# Tuning a nanobody against ketohydroxyglutarate aldolase

The target is ketohydroxyglutarate aldolase from *Cryobacterium*.

Target sequence: MLNVSVVVDDGHADDLERVAERLRASGMAVDAVLGEVGIITGSVRPQDLAAVQEVEGVASVTADRTVRLEPPDSDIQ

Starting nanobody, numbered sequentially: QVQLQESGGGLVQPGGSLRLSCAASGSTSGILVIGWYRQVPGKERELVATIFSDGITRFADSARGRFTISRGNAKNTVYLQMNNLKPEDTAVYYCWSLELGRGLYETWGQGTQVTVSS

Here is the predicted structure of the unmutated complex.
Amino acid sequence: MLNVSVVVDDGHADDLERVAERLRASGMAVDAVLGEVGIITGSVRPQDLAAVQEVEGVASVTADRTVRLEPPDSDIQ
Amino acid sequence: QVQLQESGGGLVQPGGSLRLSCAASGSTSGILVIGWYRQVPGKERELVATIFSDGITRFADSARGRFTISRGNAKNTVYLQMNNLKPEDTAVYYCWSLELGRGLYETWGQGTQVTVSS
């Protein structure tokens, strides 16, 4: 399971729950719907990530690693 | 974990410009979004602009077309460029970030005053 955050497109900002339902149907386990910011978070199997990216109302999907690295270097985001 | 330091507020005439800066430090690798809220005394904080980790930007209707948001080369500093300022933009501006790590975590800056007055 990959931890993911989904940015909802401006045109669907009033319909985040509908976008969340579409995401669940595409294989995403939805953990939080953050209506003010326009983010839906949760987890997805790697093989389902492409389907999640194509859901109506999704502007972008960011997948996060489950293991955090703690290097002392000057990482740039 | 994440610390936010704002700067750049001040007094400006209507039609003027200000650039706010927010420097993020600490464990910044999990940041999903950095942005700006503002608060007029007696009102709730209002989202102004955000920049997501993938570079997507969002703006409140009141800011759209007048403000821009960007990251510095290191991605740990976020700038809010505010142009054509109006008296209704007068508020305390807070840098804010949301991190996904061991959970969902918010961090707030201390706030910087922006006053638009002739």

All structures here come from models, and all effects on binding are predicted from them rather than measured.

## S53Q+L104V

Q: The starting nanobody has no reliable pose, so S53 in its CDR2 loop and L104 in CDR3 have no known partners. How does S53Q+L104V change binding?

A: It leaves predicted binding about as is. The mutant also lacks a convincing pose, and the starting design remains the parent sequence.

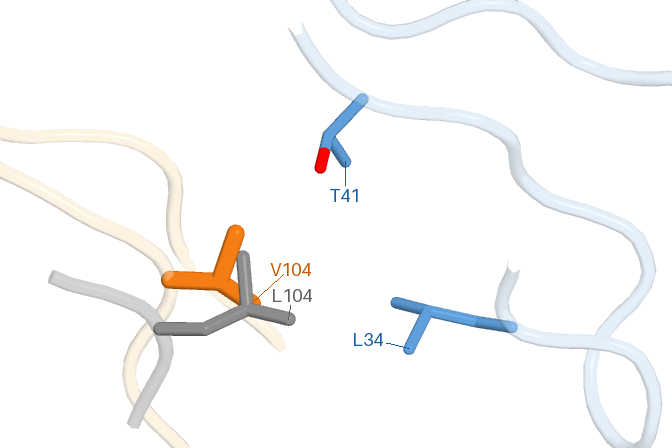
L104V near target L34 and T41, with the old side chain gray, the new one orange and target residues blue. Each close-up shows one of several predicted models, with close polar atoms joined by dashes; the text counts only contacts that most of the models share.

## R58K+L100W

Q: Binder R58 in CDR2 and L100 in CDR3 likewise have no assignable contacts. Does R58K+L100W bind less well than the parent sequence?

A: No, it is predicted to bind better, and becomes the parent sequence. A pose emerges: K58 forms a salt bridge with target D10 and a hydrogen bond to the backbone of target V8, while W100 rests against target N3 and R68. Either the polar anchor or the broad ring could be settling the nanobody, or both.

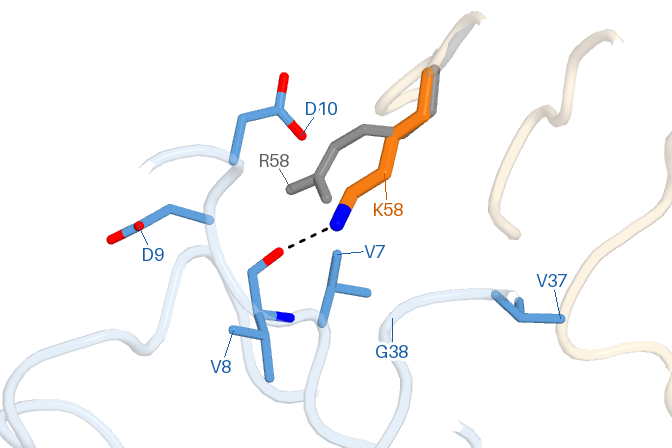
R58K, with the old binder overlaid on the new pose, near target V8, D9 and D10.

## L32I

Q: Binder L32 in CDR1 sits against target S5. Is L32I better, worse or the same for binding?

A: Better, by prediction, and it is kept. I32 only grazes target S5 and I39, but the pose shifts and binder W100 gains contact with target V4. The benefit may lie in how the branched side chain lets the whole nanobody sit.

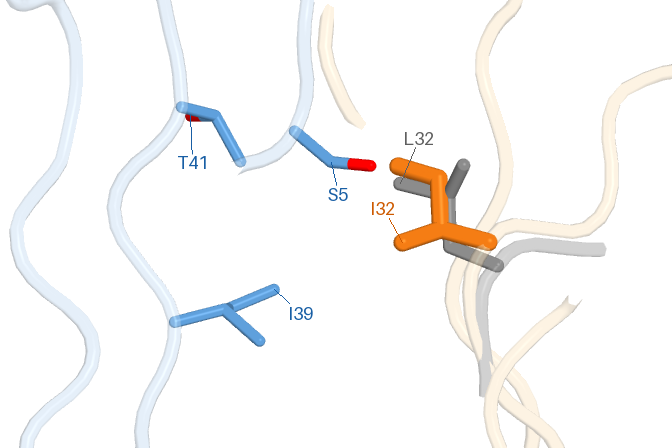
L32I beside target S5, I39 and T41.

## R102D

Q: Binder R102 in CDR3 makes no lasting contact with the target. Does R102D improve binding, or is it a liability?

A: It improves predicted binding and joins the parent sequence. D102 has no stable partner either, so contacts don't explain the gain.

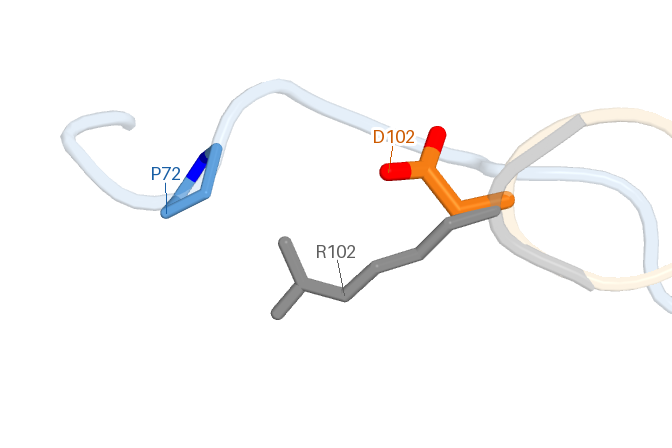
R102D with target P72.

## I32F

Q: Binder I32 lightly brushes target S5 and I39. What does I32F do to binding?

A: It sharply erodes predicted binding, so I32 stays. F32 presses against both target residues, but binder W100 loses target T41. The bulky ring probably wins its own contacts at the expense of the fit nearby.

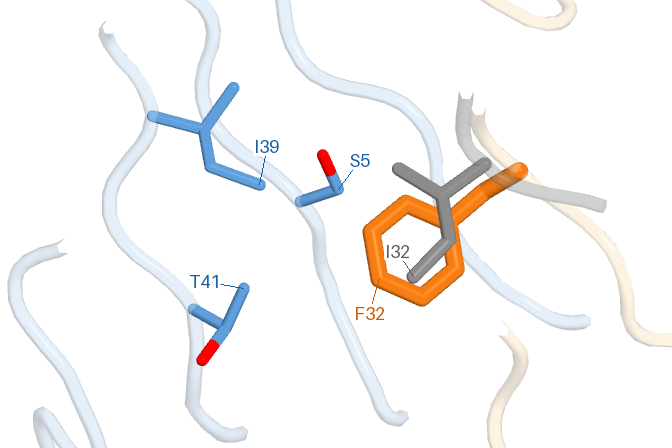
I32F beside target S5, I39 and T41.

## S53A+D54S

Q: In the binder's CDR2, S53 skims target T62 and D54 hydrogen-bonds to target S60. Does S53A+D54S bind less well than the parent sequence?

A: No, about as well in the model, and the parent sequence stands. A53 still skims T62 and S54 keeps the bond to S60, which may explain the tolerance. Binder W100 loses target S5 at no evident cost.

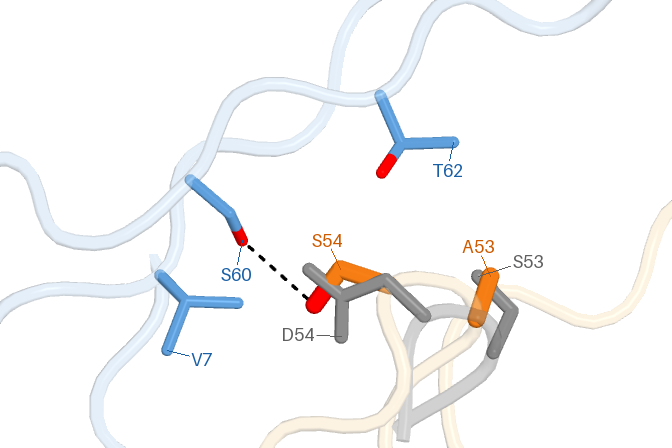
S53A+D54S near target V7, S60 and T62.

## D54S

Q: With only binder D54, the partner of target S60, changed, is D54S better, worse or the same?

A: About the same, as predicted binding goes, and it is not kept. Again the hydrogen bond survives and binder W100 loses target S5. A neutral hydroxyl can evidently stand in for the carboxylate, suggesting that the charge is dispensable.

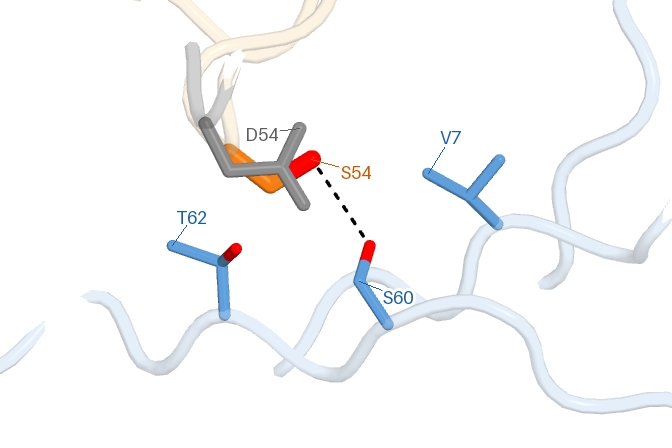
D54S near target V7, S60 and T62.

## D54G+W100L

Q: Binder D54 bonds to target S60, while W100 lies across target N3, V4, S5, T41 and D64. Does D54G+W100L help binding, or is it a liability?

A: It's a predicted liability and is dropped. G54 loses the hydrogen bond, and L100 keeps N3, V4 and S5 but misses T41 and D64. A new backbone hydrogen bond from binder G101 to target N3, and contact between binder L104 and target L34, don't compensate. Either smaller residue could be responsible.

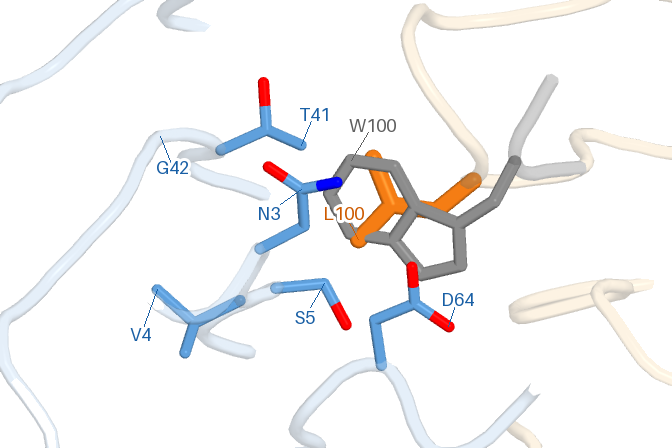
W100L among target N3, V4, S5, T41 and D64.

## S53A

Q: Binder S53 has only a glancing contact with target T62. How does S53A alone change binding?

A: It leaves modelled binding essentially as is, and S53 stays. A53 has no regular partner, so that light touch probably contributes little.

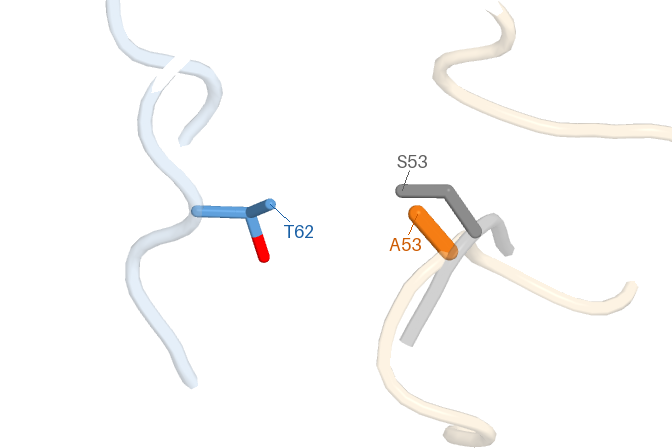
S53A beside target T62.

## F52Q

Q: Binder F52 in CDR2 nestles against target V7, V37 and I39. Does F52Q bind less well than the parent sequence?

A: Yes, far less well by prediction, and it is discarded. The nanobody no longer has a reliable pose. Those target residues form a hydrophobic patch that suits a phenyl ring, and polar glutamine probably cannot anchor there.

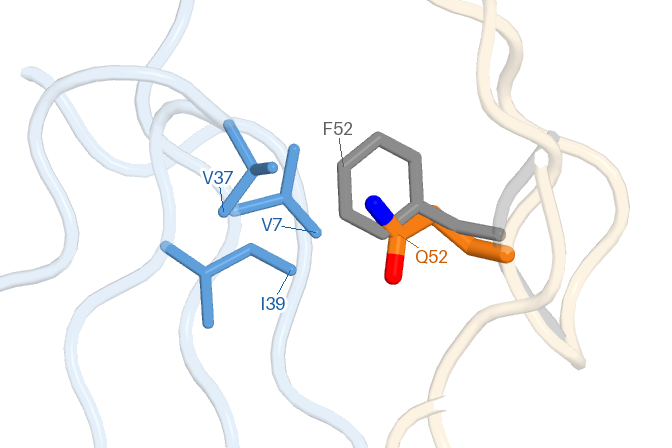
F52Q facing target V7, V37 and I39.

## E99Q+Y105E

Q: Neither E99 nor Y105 in the binder's CDR3 consistently touches the target. Is E99Q+Y105E better, worse or the same?

A: Better, in the prediction, and both mutations enter the parent sequence. Neither new residue engages the target, although target S5 now lies against binder I32 instead of W100. The effect may be indirect, but the contacts don't reveal its cause or which mutation matters.

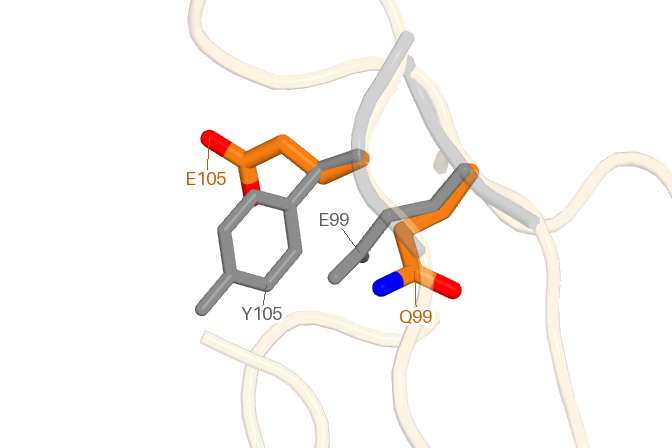
E99Q+Y105E, with no target residue close enough to draw.

## D54G+W100R

Q: Binder D54 bonds to target S60, and W100 now covers target N3, V4, T41 and D64. Is D54G+W100R an improvement or a liability?

A: It's a large predicted liability and is rejected. R100 touches N3, hydrogen-bonds to the V4 backbone and forms a salt bridge with D64, but misses T41. G54 merely brushes target T62, and binder I32 loses its packing against target S5. The new polar bonds apparently fail to repay these losses.

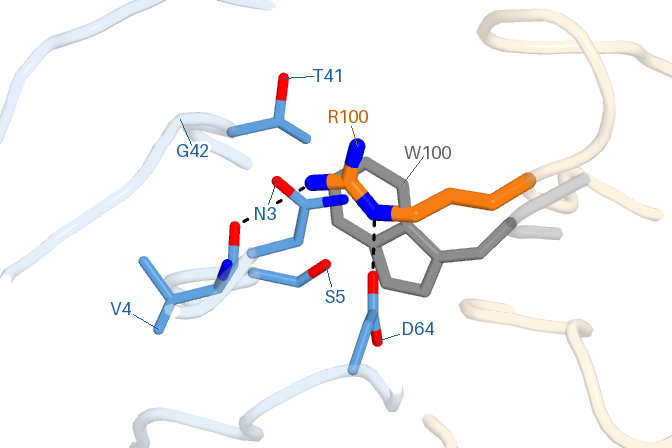
W100R among target N3, V4, T41 and D64.

## S53A+W100R

Q: This mutant keeps binder D54, changing S53 beside target T62 and W100 over target N3, V4, T41 and D64. How does S53A+W100R affect binding?

A: It greatly erodes predicted binding and is set aside. R100 again touches N3 and pairs with D64, while A53 leaves T62 and binder I32 loosens from target S5. Since S53A is neutral in an earlier parent sequence, suspicion falls on arginine.

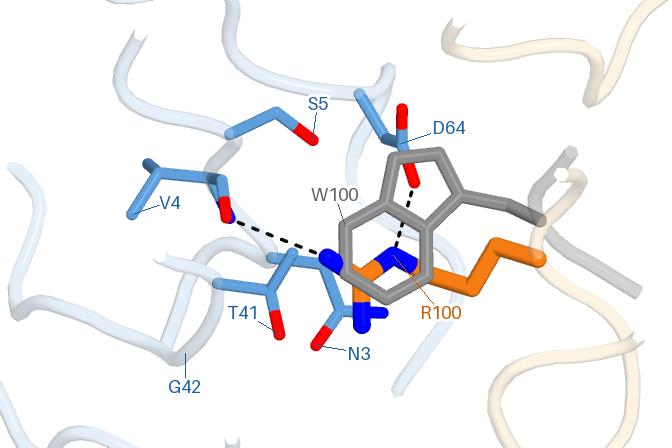
W100R with target N3, S5, T41 and D64.

## S53A in the current parent sequence

Q: Binder S53 still grazes target T62. With W100 left in place, does S53A bind less well than the parent sequence?

A: No, it is expected to bind about as well, and nothing is carried forward. A53 again loses the touch on T62. This points to W100R as the cause of the preceding drop: a salt bridge seems a poor substitute for tryptophan's broad, flat surface.

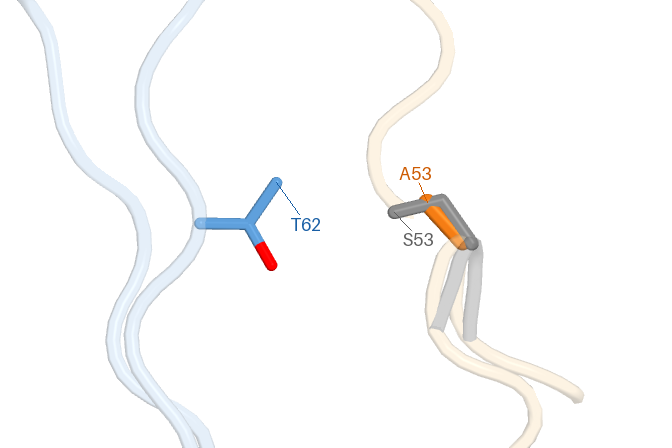
S53A next to target T62.

## L98F+W100Q

Q: In CDR3, binder L98 just reaches target L34 and I39, while W100 spans target N3, V4, T41 and D64. Is L98F+W100Q better, worse or the same?

A: Far worse in predicted binding, so neither mutation is kept. F98 settles against L34 and binder V33 gains target V37, but Q100 only skims N3 and D64. Losing the tryptophan is a likely cause, though L98F is not tested alone.

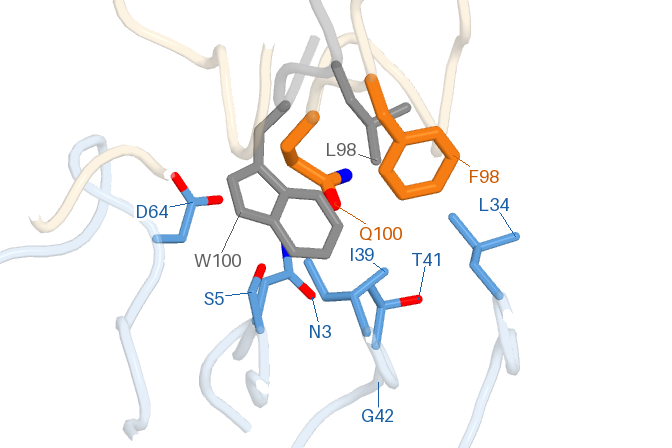
L98F+W100Q near target N3, L34, I39 and D64.

## W96V

Q: Binder W96, at the start of CDR3, leans on target V37. Does W96V improve binding, or is it a liability?

A: It's a liability in the model, and W96 stays. V96 makes no lasting contact, probably because it is too short. Binder V33 picks up target V37, apparently without replacing what the large ring provides.

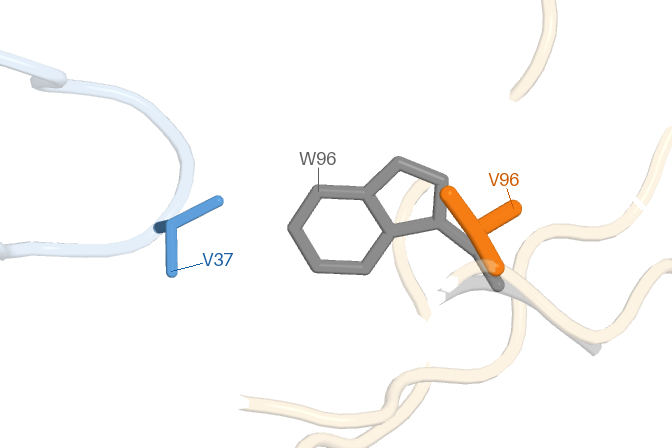
W96V beside target V37.

## F52W+S53Y

Q: Binder F52 covers target V7, V37 and I39, and S53 brushes target T62. What does F52W+S53Y do to binding?

A: It severely erodes predicted binding and is dropped. W52 meets the same patch, Y53 has no stable partner, and binder L98 gains packing against target I39. These contacts don't explain the drop. Two enlarged neighbours may strain the fit, but neither can be singled out.

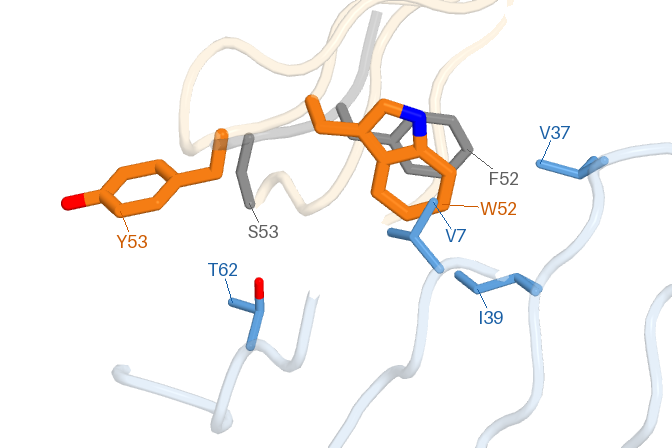
F52W+S53Y near target V7, V37, I39 and T62.

## W96M+W100F

Q: Binder W96 rests on target V37, and W100 on target N3, V4, T41 and D64. Does W96M+W100F bind less well than the parent sequence?

A: Yes, it is predicted to bind far less well and is not kept. M96 loses V37, which binder V33 picks up. F100 contacts target N3, V4, S5 and D64 but not T41. Both mutations may contribute: W96V loses the same contact, and leucine, arginine and glutamine at position 100 also miss T41.

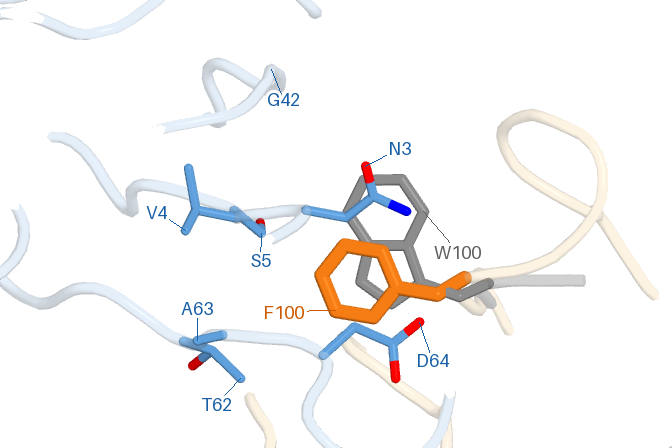
W100F among target N3, V4, S5 and D64.

## The final design: L32I+R58K+E99Q+L100W+R102D+Y105E

The best design is predicted to bind far better than the start, with a confidently modelled interface.

Final sequence: QVQLQESGGGLVQPGGSLRLSCAASGSTSGIIVIGWYRQVPGKERELVATIFSDGITKFADSARGRFTISRGNAKNTVYLQMNNLKPEDTAVYYCWSLQWGDGLEETWGQGTQVTVSS

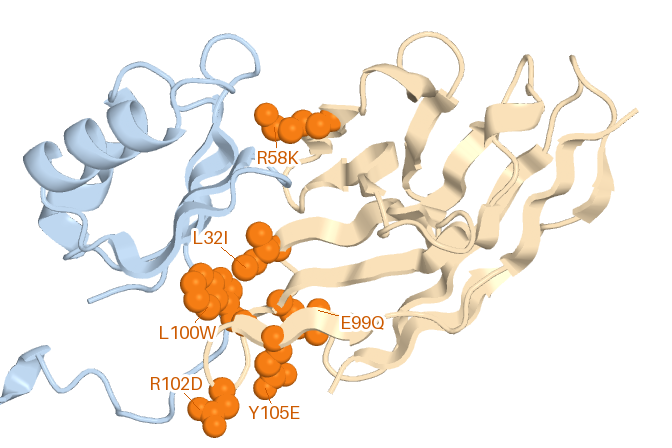
The final complex, with the target pale blue, the binder pale orange and side chains that differ from the start as orange spheres.

## What this target wants from a binder

The predictions favor well-fitted aromatic side chains. On the binder, that means phenylalanine at 52 over target V7, V37 and I39, tryptophan at 96 against target V37, and tryptophan at 100 across target N3, V4, T41 and D64. Position 32, by target S5, does better with isoleucine than with leucine or phenylalanine.

Polar contacts accompany this packing. Binder K58 engages target D10 and the V8 backbone, and either aspartate or serine at 54 bonds to target S60. The model also places framework Y37 and L47 against target E36, with Y37 hydrogen-bonding to it, binder I56 on target V7 and A59, and binder L104 on target T41, though no mutant isolates their value. The predictions also favor D102 and the Q99 and E105 pair in CDR3, despite their lack of steady contacts.

They argue against a polar residue at 52, enlarging 52 and 53 together, a bulky ring at 32, shrinking 96, and trading the tryptophan at 100 for a salt bridge. A new contact does not by itself mean better predicted binding, so check what each mutation costs elsewhere.